# A helical minibinder against ribosomal protein uL5

The site on bacterial large ribosomal subunit protein uL5 posed a problem of mixed chemistry. Flexible lysines and arginines shared the surface with nonpolar side chains, a histidine and exposed loop backbone, so a binder had to cover the greasy parts without stranding polar groups away from water. The structures and binding effects described here were all computed, and none was measured.

Target sequence: MKKVKKNTMTREKKLMEELKIDNVHAVPVIKTVAVNCGVGKQRDDKVFIEAVKNDLARITGQKPQERKARKAVAGFNVRQGNLVGLRVTLRGQRMRDFIEKFVNVTLPRVRDFRGVLLKSFDRNGNLNIGLPEQLAFPEINAEKTDVIFGVQVTFVTTAKNQDQALALFKSHGFVFRDDSADDLT

Starting binder: DEEEERELEILYEDFMDAYDYTEELIDYDRNEYHDEEAIKTLERFLRILEFLLRELKEGRMNAEELREGFDEFEEMQDEFREQAREQQ

Co-folded model of the target and the binder:
């Protein structure tokens, strides 16, 4: 006897209707979320690095991986193998939980947040959102935080274009605003 | 070590999530969409994931090897999705 999972595929079916996609396997999905912090300038500051590692682990529930420089850069103090960043890649349920908190808690805590700018999409439909301070995340206690750092959140998708990506992210609860230049210049 | 054990836990969760999703897609195709070729491909995905889960459980592959296997699986998923998009 087969059990029907009542809420499964609900987002996919809505996207099929909206995007006029007949094949469920062609529906865009969010594959992974990468949470990244660049630390190249502070790579020798062990206190800073450990603070970032701890905060990223609190934010994501997952210990970050170190990113190392692949090439030495002439004229700069960066050699192959030097630490340049800390990254967490989220998949599956951890990713879905992160997305829900990000949309419903983190983004509303951002000062003057009025929606994600449409220019935050790349040409492949991926979304990149930078937060200047990790304090936006509810897992971080501002009163006990000695270190402030920026966090870059990248959402990797299977969307073919920006229109599909926009529909996909709206289905996850993201709010967008227009990049109107007249508005801000 | 502790980092290895944590990565294996993450991999297990990733494999199980992909397995559950693949089963969900098979159920959809059997009940609503009726794409027999898609079902065959998805059943192959289940067998690959079962293999990765077994190797993880038996300790025959380390976290790096299992991650590489999952990356290869994800490439197969991308190819499957791309074929579906081309038929759209």
């Amino acid at each position: 006897m087969k059990k029907v999972k009542k809420n499964t595929m609900t987002r996919e079916k809505k996207l099929m209707e909206e995007l006029k996609i007949d094949n469920v396997h062609a529906v865009p999905v969010i594959k992974t979320v990468a949470v990244n912090c660049g630390v190249g300038k502070q790579r020798d500051d062990k206190v800073f690095i450990e603070a970032v590692k701890n905060d990223l682990a609190r934010i994501t529930g997952q210990k970050p991986q170190e990113r190392k420089a692949r090439k030495a850069v002439a004229g700069f103090n960066v050699r192959q193998g030097n630490l340049v960043g800390l990254r967490v890649t989220l998949r599956g349920q951890r990713m879905r939980d992160f997305i829900e908190k990000f949309v419903n808690v983190t983004l509303p805590r951002v000062r003057d947040f009025r929606g994600v700018l449409l220019k935050s999409f790349d040409r492949n439909g991926n979304l990149n959102i930078g937060l200047p301070e990790q304090l936006a995340f509810p897992e971080i206690n501002a009163e006990k935080t000695d270190v402030i750092f920026g966090v870059q959140v990248t959402f990797v998708t299977t969307a073919k274009n920006q229109d599909q990506a926009l529909a996909l992210f709206k289905s996850h609860g993201f709010v967008f605003r227009d990049d109107s230049a007249d508005d801000l210049t | 070590d502790e980092e290895e054990e944590r990565e294996l836990e993450i991999l297990y969760e990733d494999f199980m999530d992909a397995y559950d999703y693949t089963e969900e897609l098979i159920d959809y195709d059997r009940n609503e969409y009726h794409d027999e070729e898609a079902i065959k491909t998805l059943e192959r995905f289940l067998r690959i994931l079962e293999f990765l889960l077994r190797e993880l459980k038996e300790g025959r592959m380390n976290a790096e090897e299992l991650r590489e296997g999952f990356d290869e699986f994800e490439e197969m998923q991308d190819e499957f999705r791309e074929q579906a998009r081309e038929q759209q």

The 88-residue binder met the target mainly through helices 1 and 3. A script chose the mutations, and each variant was built on and compared with the working design, meaning the best so far.

## Along helix 1

Predicted affinity with D14R declined from that of the starting design. Binder D14 had rested against target R91, whereas the arginine reached target Q93 and paired with D97. The binder shifted, losing contacts that included its E13 salt bridge to target R94, and new hydrogen bonds farther along the helix apparently did not compensate.

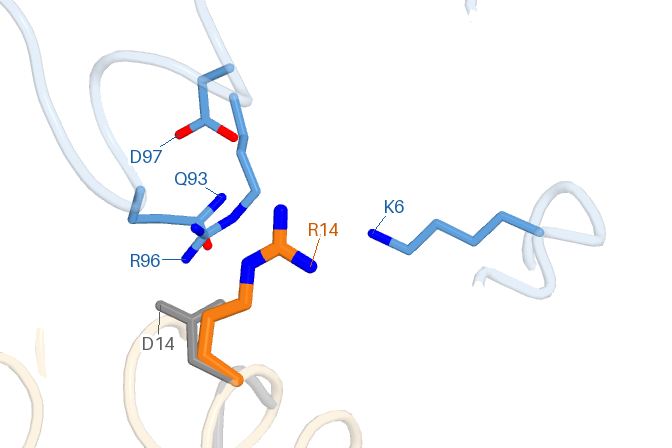
D14R near target Q93, R96 and D97, with the old binder laid onto the new pose, the old side chain gray, the new one orange and target residues blue. Only one of the repeated predictions is pictured each time, with dashes for its possible hydrogen bonds; the text goes by what most predictions agree on, which may be fewer bonds.

For the D27N and N31E variant, expected binding was on par with the working design's. Neither position held a steady target contact before or after, which probably explained the tolerance. The mutations were not kept.

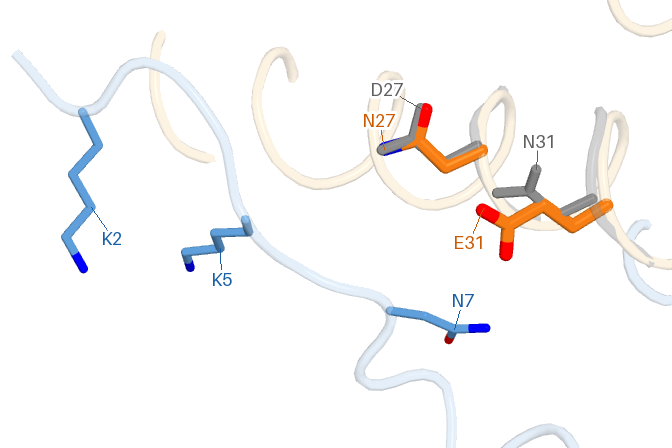
D27N and N31E with target K2, K5 and N7.

Once Y28I and D29L were introduced, the modelled interaction weakened sharply, and the binder could no longer be placed reliably. Binder Y28 had covered target M9, K13 and V24, while binder D29 had hydrogen-bonded to target H25. Losing the broad ring, the polar partner or both could have been responsible.

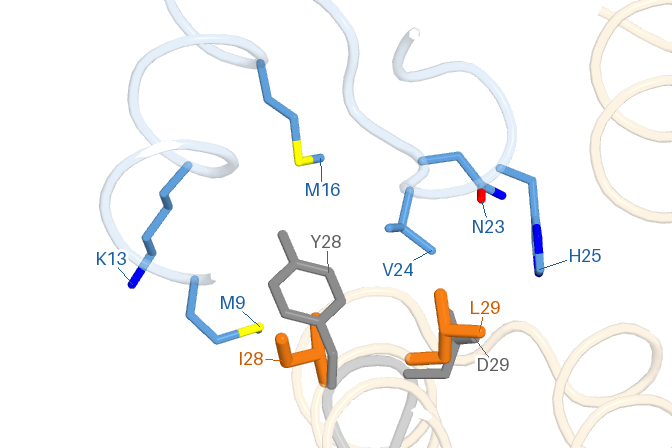
Y28I and D29L with target M9, K13, V24 and H25.

## Helix 3 and the surface around target H25

In silico, E3K, F80Y and Q88N together lowered affinity greatly, leaving no dependable pose. Binder E3 had grazed target K63, binder F80 had lain against target H25, and binder Q88 had bonded to the backbone of target D22. The reversed charge, added hydroxyl and shortened amide could not be judged separately.

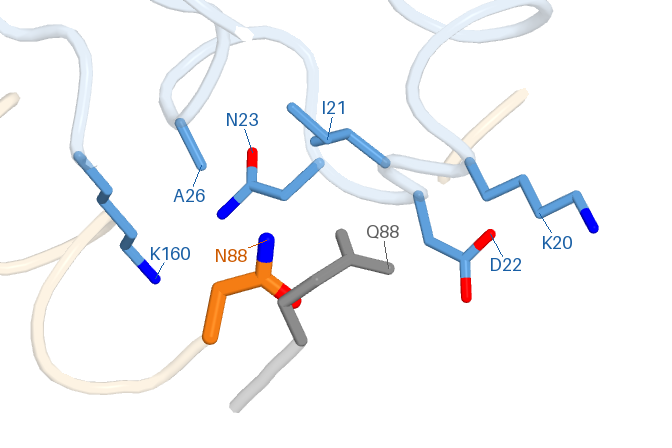
Q88N with target I21, D22 and N23.

The combination of Y33H, R67F and E74Q appeared to hurt predicted binding. Binder H33 still touched target N23 but lacked the tyrosine's hydrogen bond, and binder Q74 replaced a salt bridge to target R91 with a neutral hydrogen bond. These losses may have outweighed any relief from removing binder R67's positive charge near that arginine.

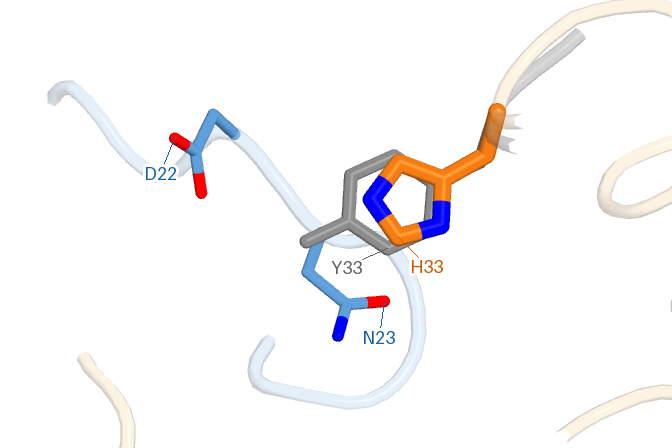
Y33H with target D22 and N23.

The binder with R81Q was predicted to be weaker than the working design. The arginine had leaned on target T158, whereas the shorter glutamine only brushed target H25 and K31, suggesting that reach mattered. Binder E24 also lost its hydrogen bond to target T8.

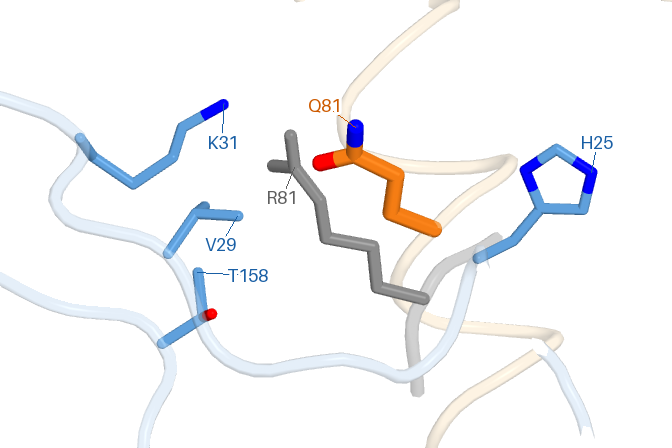
R81Q with target H25, K31 and T158.

Computed affinity with D29P and E74K fell far below the working design's, and no credible pose emerged. Proline removed the side chain that had bonded to target H25 and may have distorted helix 1. Lysine put a positive charge where binder E74 had paired with target R91.

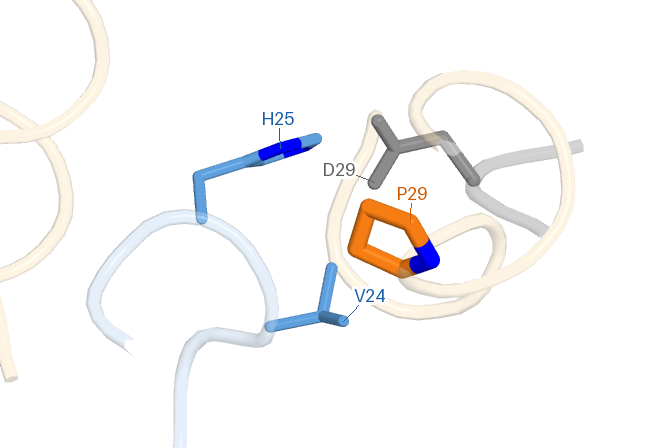
D29P with target V24 and H25, the variant laid onto the earlier design's pose.

For the E24K, N31E and R81Q variant, binding was expected to be weaker. Binder K24 lay against target T8 and M9 without the glutamate's hydrogen bond, and binder Q81 scarcely reached target T158. R81Q had been unfavorable alone, so the decline could not be pinned on the lysine.

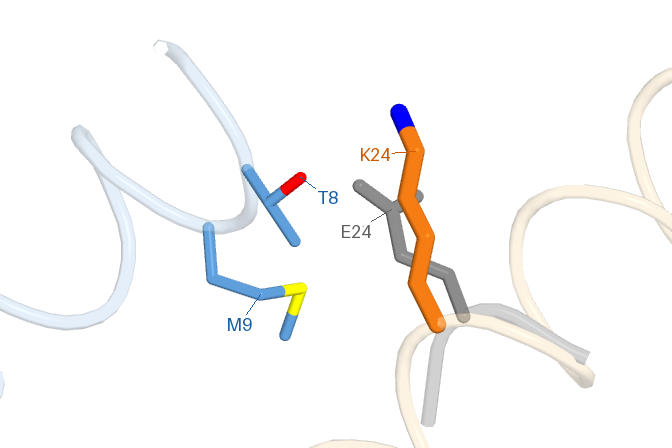
E24K with target T8 and M9.

## Helix 2 and the ends of the interface

Once F51K was introduced, the predicted interaction strengthened, and this variant became the working design. Neither residue at this helix 2 position had a lasting target contact, so the contacts did not explain the gain.

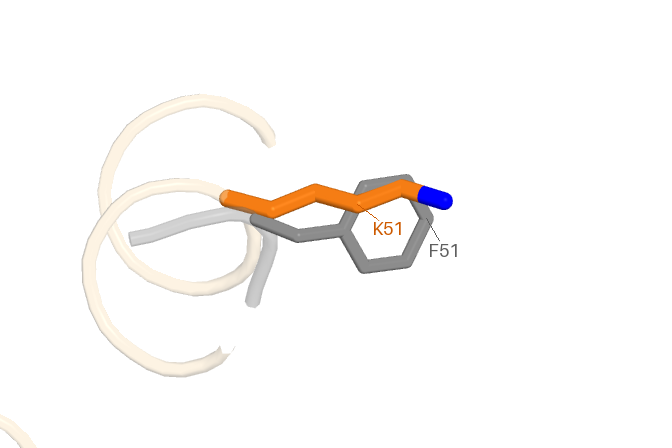
F51K, with no target residue close enough to be drawn.

In silico, R6E and R85Q raised affinity, and both were carried forward. Binder position 6, previously unengaged, formed a salt bridge to target K63 as binder E3 lost its own. Binder Q85 stayed against target A26 and K160 and added a hydrogen bond to the T158 backbone. Both mutations removed a positive charge near a target lysine, and either might have helped.

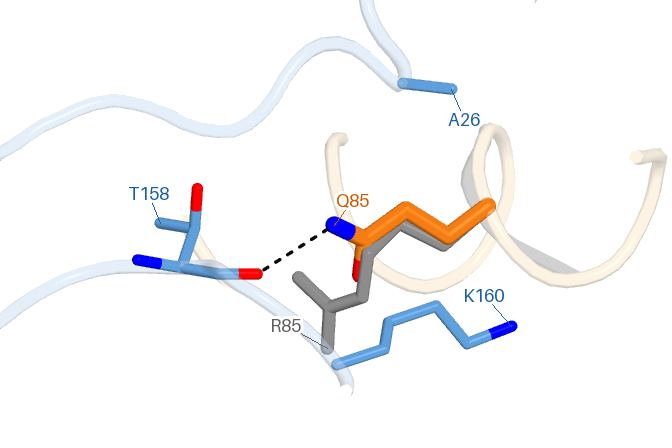
R85Q with target A26, T158 and K160.

Together, L25H, R81H and Q88N seemed to hurt modelled binding. The new histidine at binder position 25 added a hydrogen bond to target E12, while binder H81 left target T158 for the backbone of target H25. Binder N88 kept its backbone bond but lost touch with target A26. The added polar contacts apparently did not repay the lost packing.

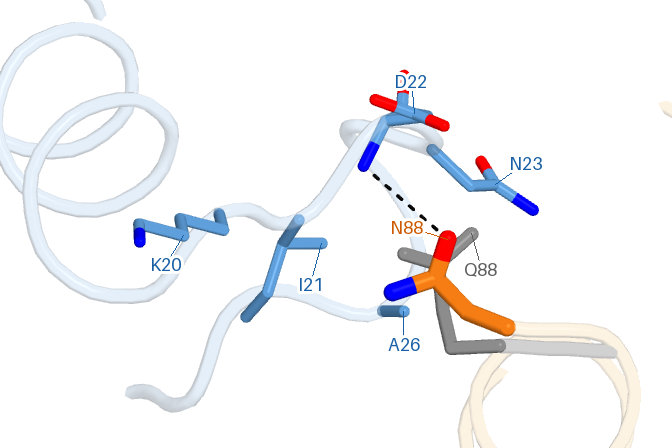
Q88N with target I21, D22 and A26.

The binder with D17E and Y33R was a far weaker candidate in the predictions. Binder E17 kept the salt bridge to target R96 and gained a bond to the Q93 backbone, while binder R33 bonded to the backbone of target D22. Binder D14 lost contact with target R91, but the contacts hardly accounted for so large a drop.

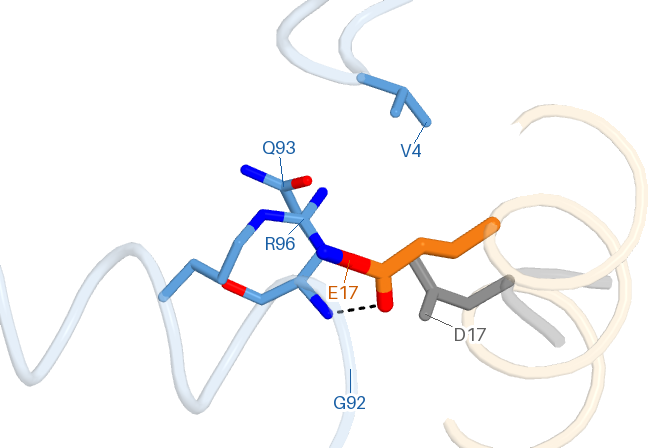
D17E with target G92, Q93 and R96.

Predicted affinity with R67E, Q85F and Q88V declined steeply. Binder F85 and V88 retained some packing, but the hydrogen bonds to the target backbone at T158 and D22 were gone, a plausible cost of nonpolar side chains. Binder E67 only skimmed target Q65, and removing the like charge near target R91 did not rescue the variant.

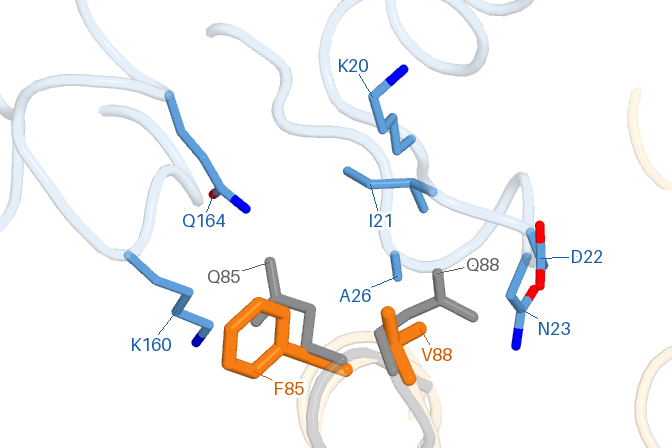
Q88V and Q85F with target I21, D22, A26 and K160.

## Opposite target R91 to R96

For the E13K, N31D and Q77F variant, expected binding was stronger, and all three mutations entered the working design. Binder K13 lay against target R94 despite their like charges, giving up a salt bridge, and binder positions 31 and 77 remained without steady contacts. Binder D17 traded its salt bridge with target R96 for a bond to the Q93 backbone. These changes offered no clear explanation for the gain.

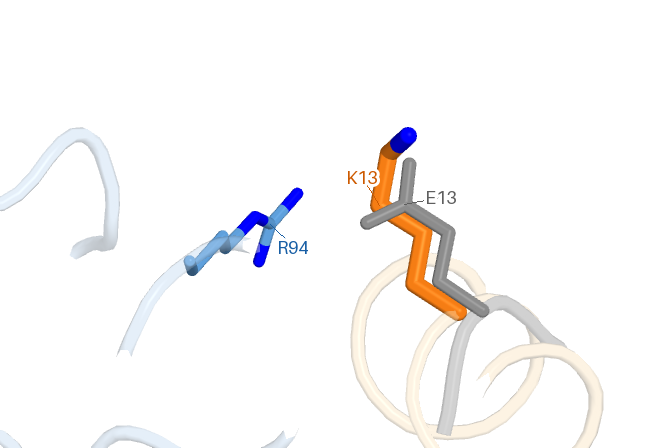
E13K with target R94.

Once K13Y, R81L and Q88T were introduced, the computed interaction weakened greatly, and the binder's placement became uncertain. The replaced residues had touched target R94, T158 and the I21 to N23 loop, respectively. Shortening binder residues 81 and 88 may have put their partners out of reach, though the tyrosine could also have contributed.

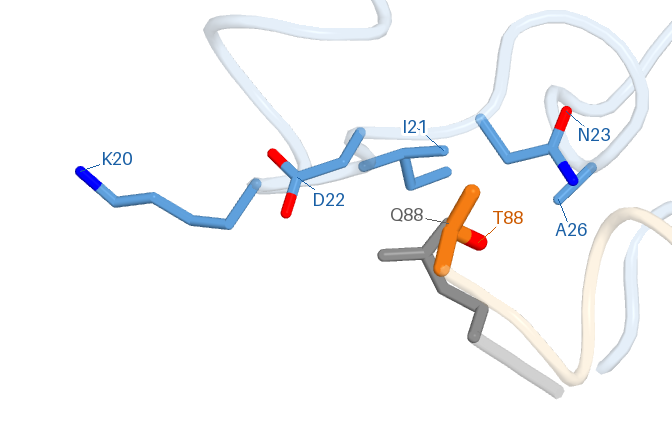
Q88T with target I21, D22 and N23, the variant laid onto the earlier design's pose.

In silico, D14W, Y19V and D20M lowered affinity severely. Binder W14 still met target R91, and binder positions 19 and 20 had no regular partner before or after. Packing was lost between binder E74 and target R91, and between binder K13 and target R94. The bulky indole may have disturbed those arginines, or valine may have destabilized the helix.

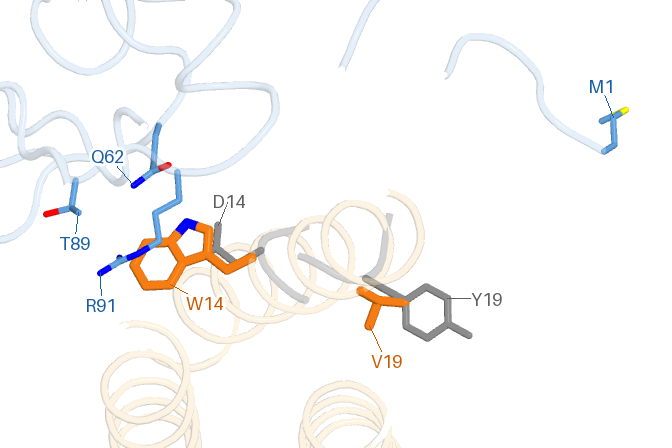
D14W and Y19V with target Q62, T89 and R91.

The pairing of K13G and D17E appeared to hurt predicted binding badly. Glycine gave up the contact with target R94 and may have loosened helix 1. Binder E17 paired with target R96 but left G92 and Q93, and binder E6 lost its salt bridge to target K63.

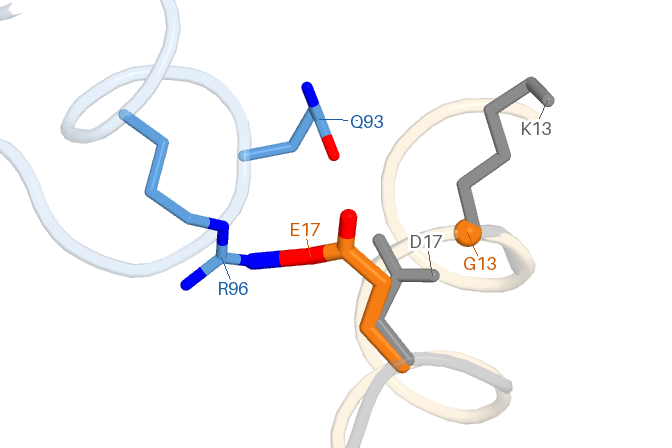
D17E and K13G with target Q93 and R96, the old binder laid onto the new pose.

## The whole interface

The best design carried R6E, E13K, N31D, F51K, Q77F and R85Q. It had a confidently modelled interface and was predicted to bind far better than the start.

Final binder: DEEEEEELEILYKDFMDAYDYTEELIDYDRDEYHDEEAIKTLERFLRILEKLLRELKEGRMNAEELREGFDEFEEMFDEFREQAQEQQ

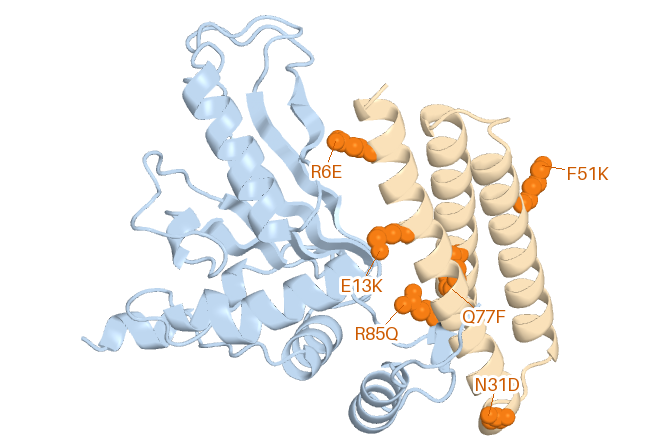
The final complex, with the target pale blue, the binder pale orange and side chains that differ from the start as orange spheres.

The predictions favored a binder with nonpolar and aromatic side chains (L25, Y28, F80 and A84) over target M9, V24, H25 and A26. Around that patch, they favored hydrogen-bonding residues at binder E24, D29 and Y33, a long arginine at 81, and glutamines at 85 and 88 that reached the target backbone. Acidic binder residues E6, E74 and D78 matched target K63, R91 and K31, respectively, while short aspartates were preferred at binder positions 14 and 17. Charge matching was an incomplete guide, since binder K13 was accepted beside an arginine and binder K51 helped without a steady target contact.

The predictions argued against bulk at binder position 14, shorter side chains at 81 and 88, nonpolar replacements for hydrogen-bonding residues, and proline or glycine within helix 1. Only D14R, R81Q and F51K were tested alone, so the other preferences rested on modelled contacts and grouped mutations.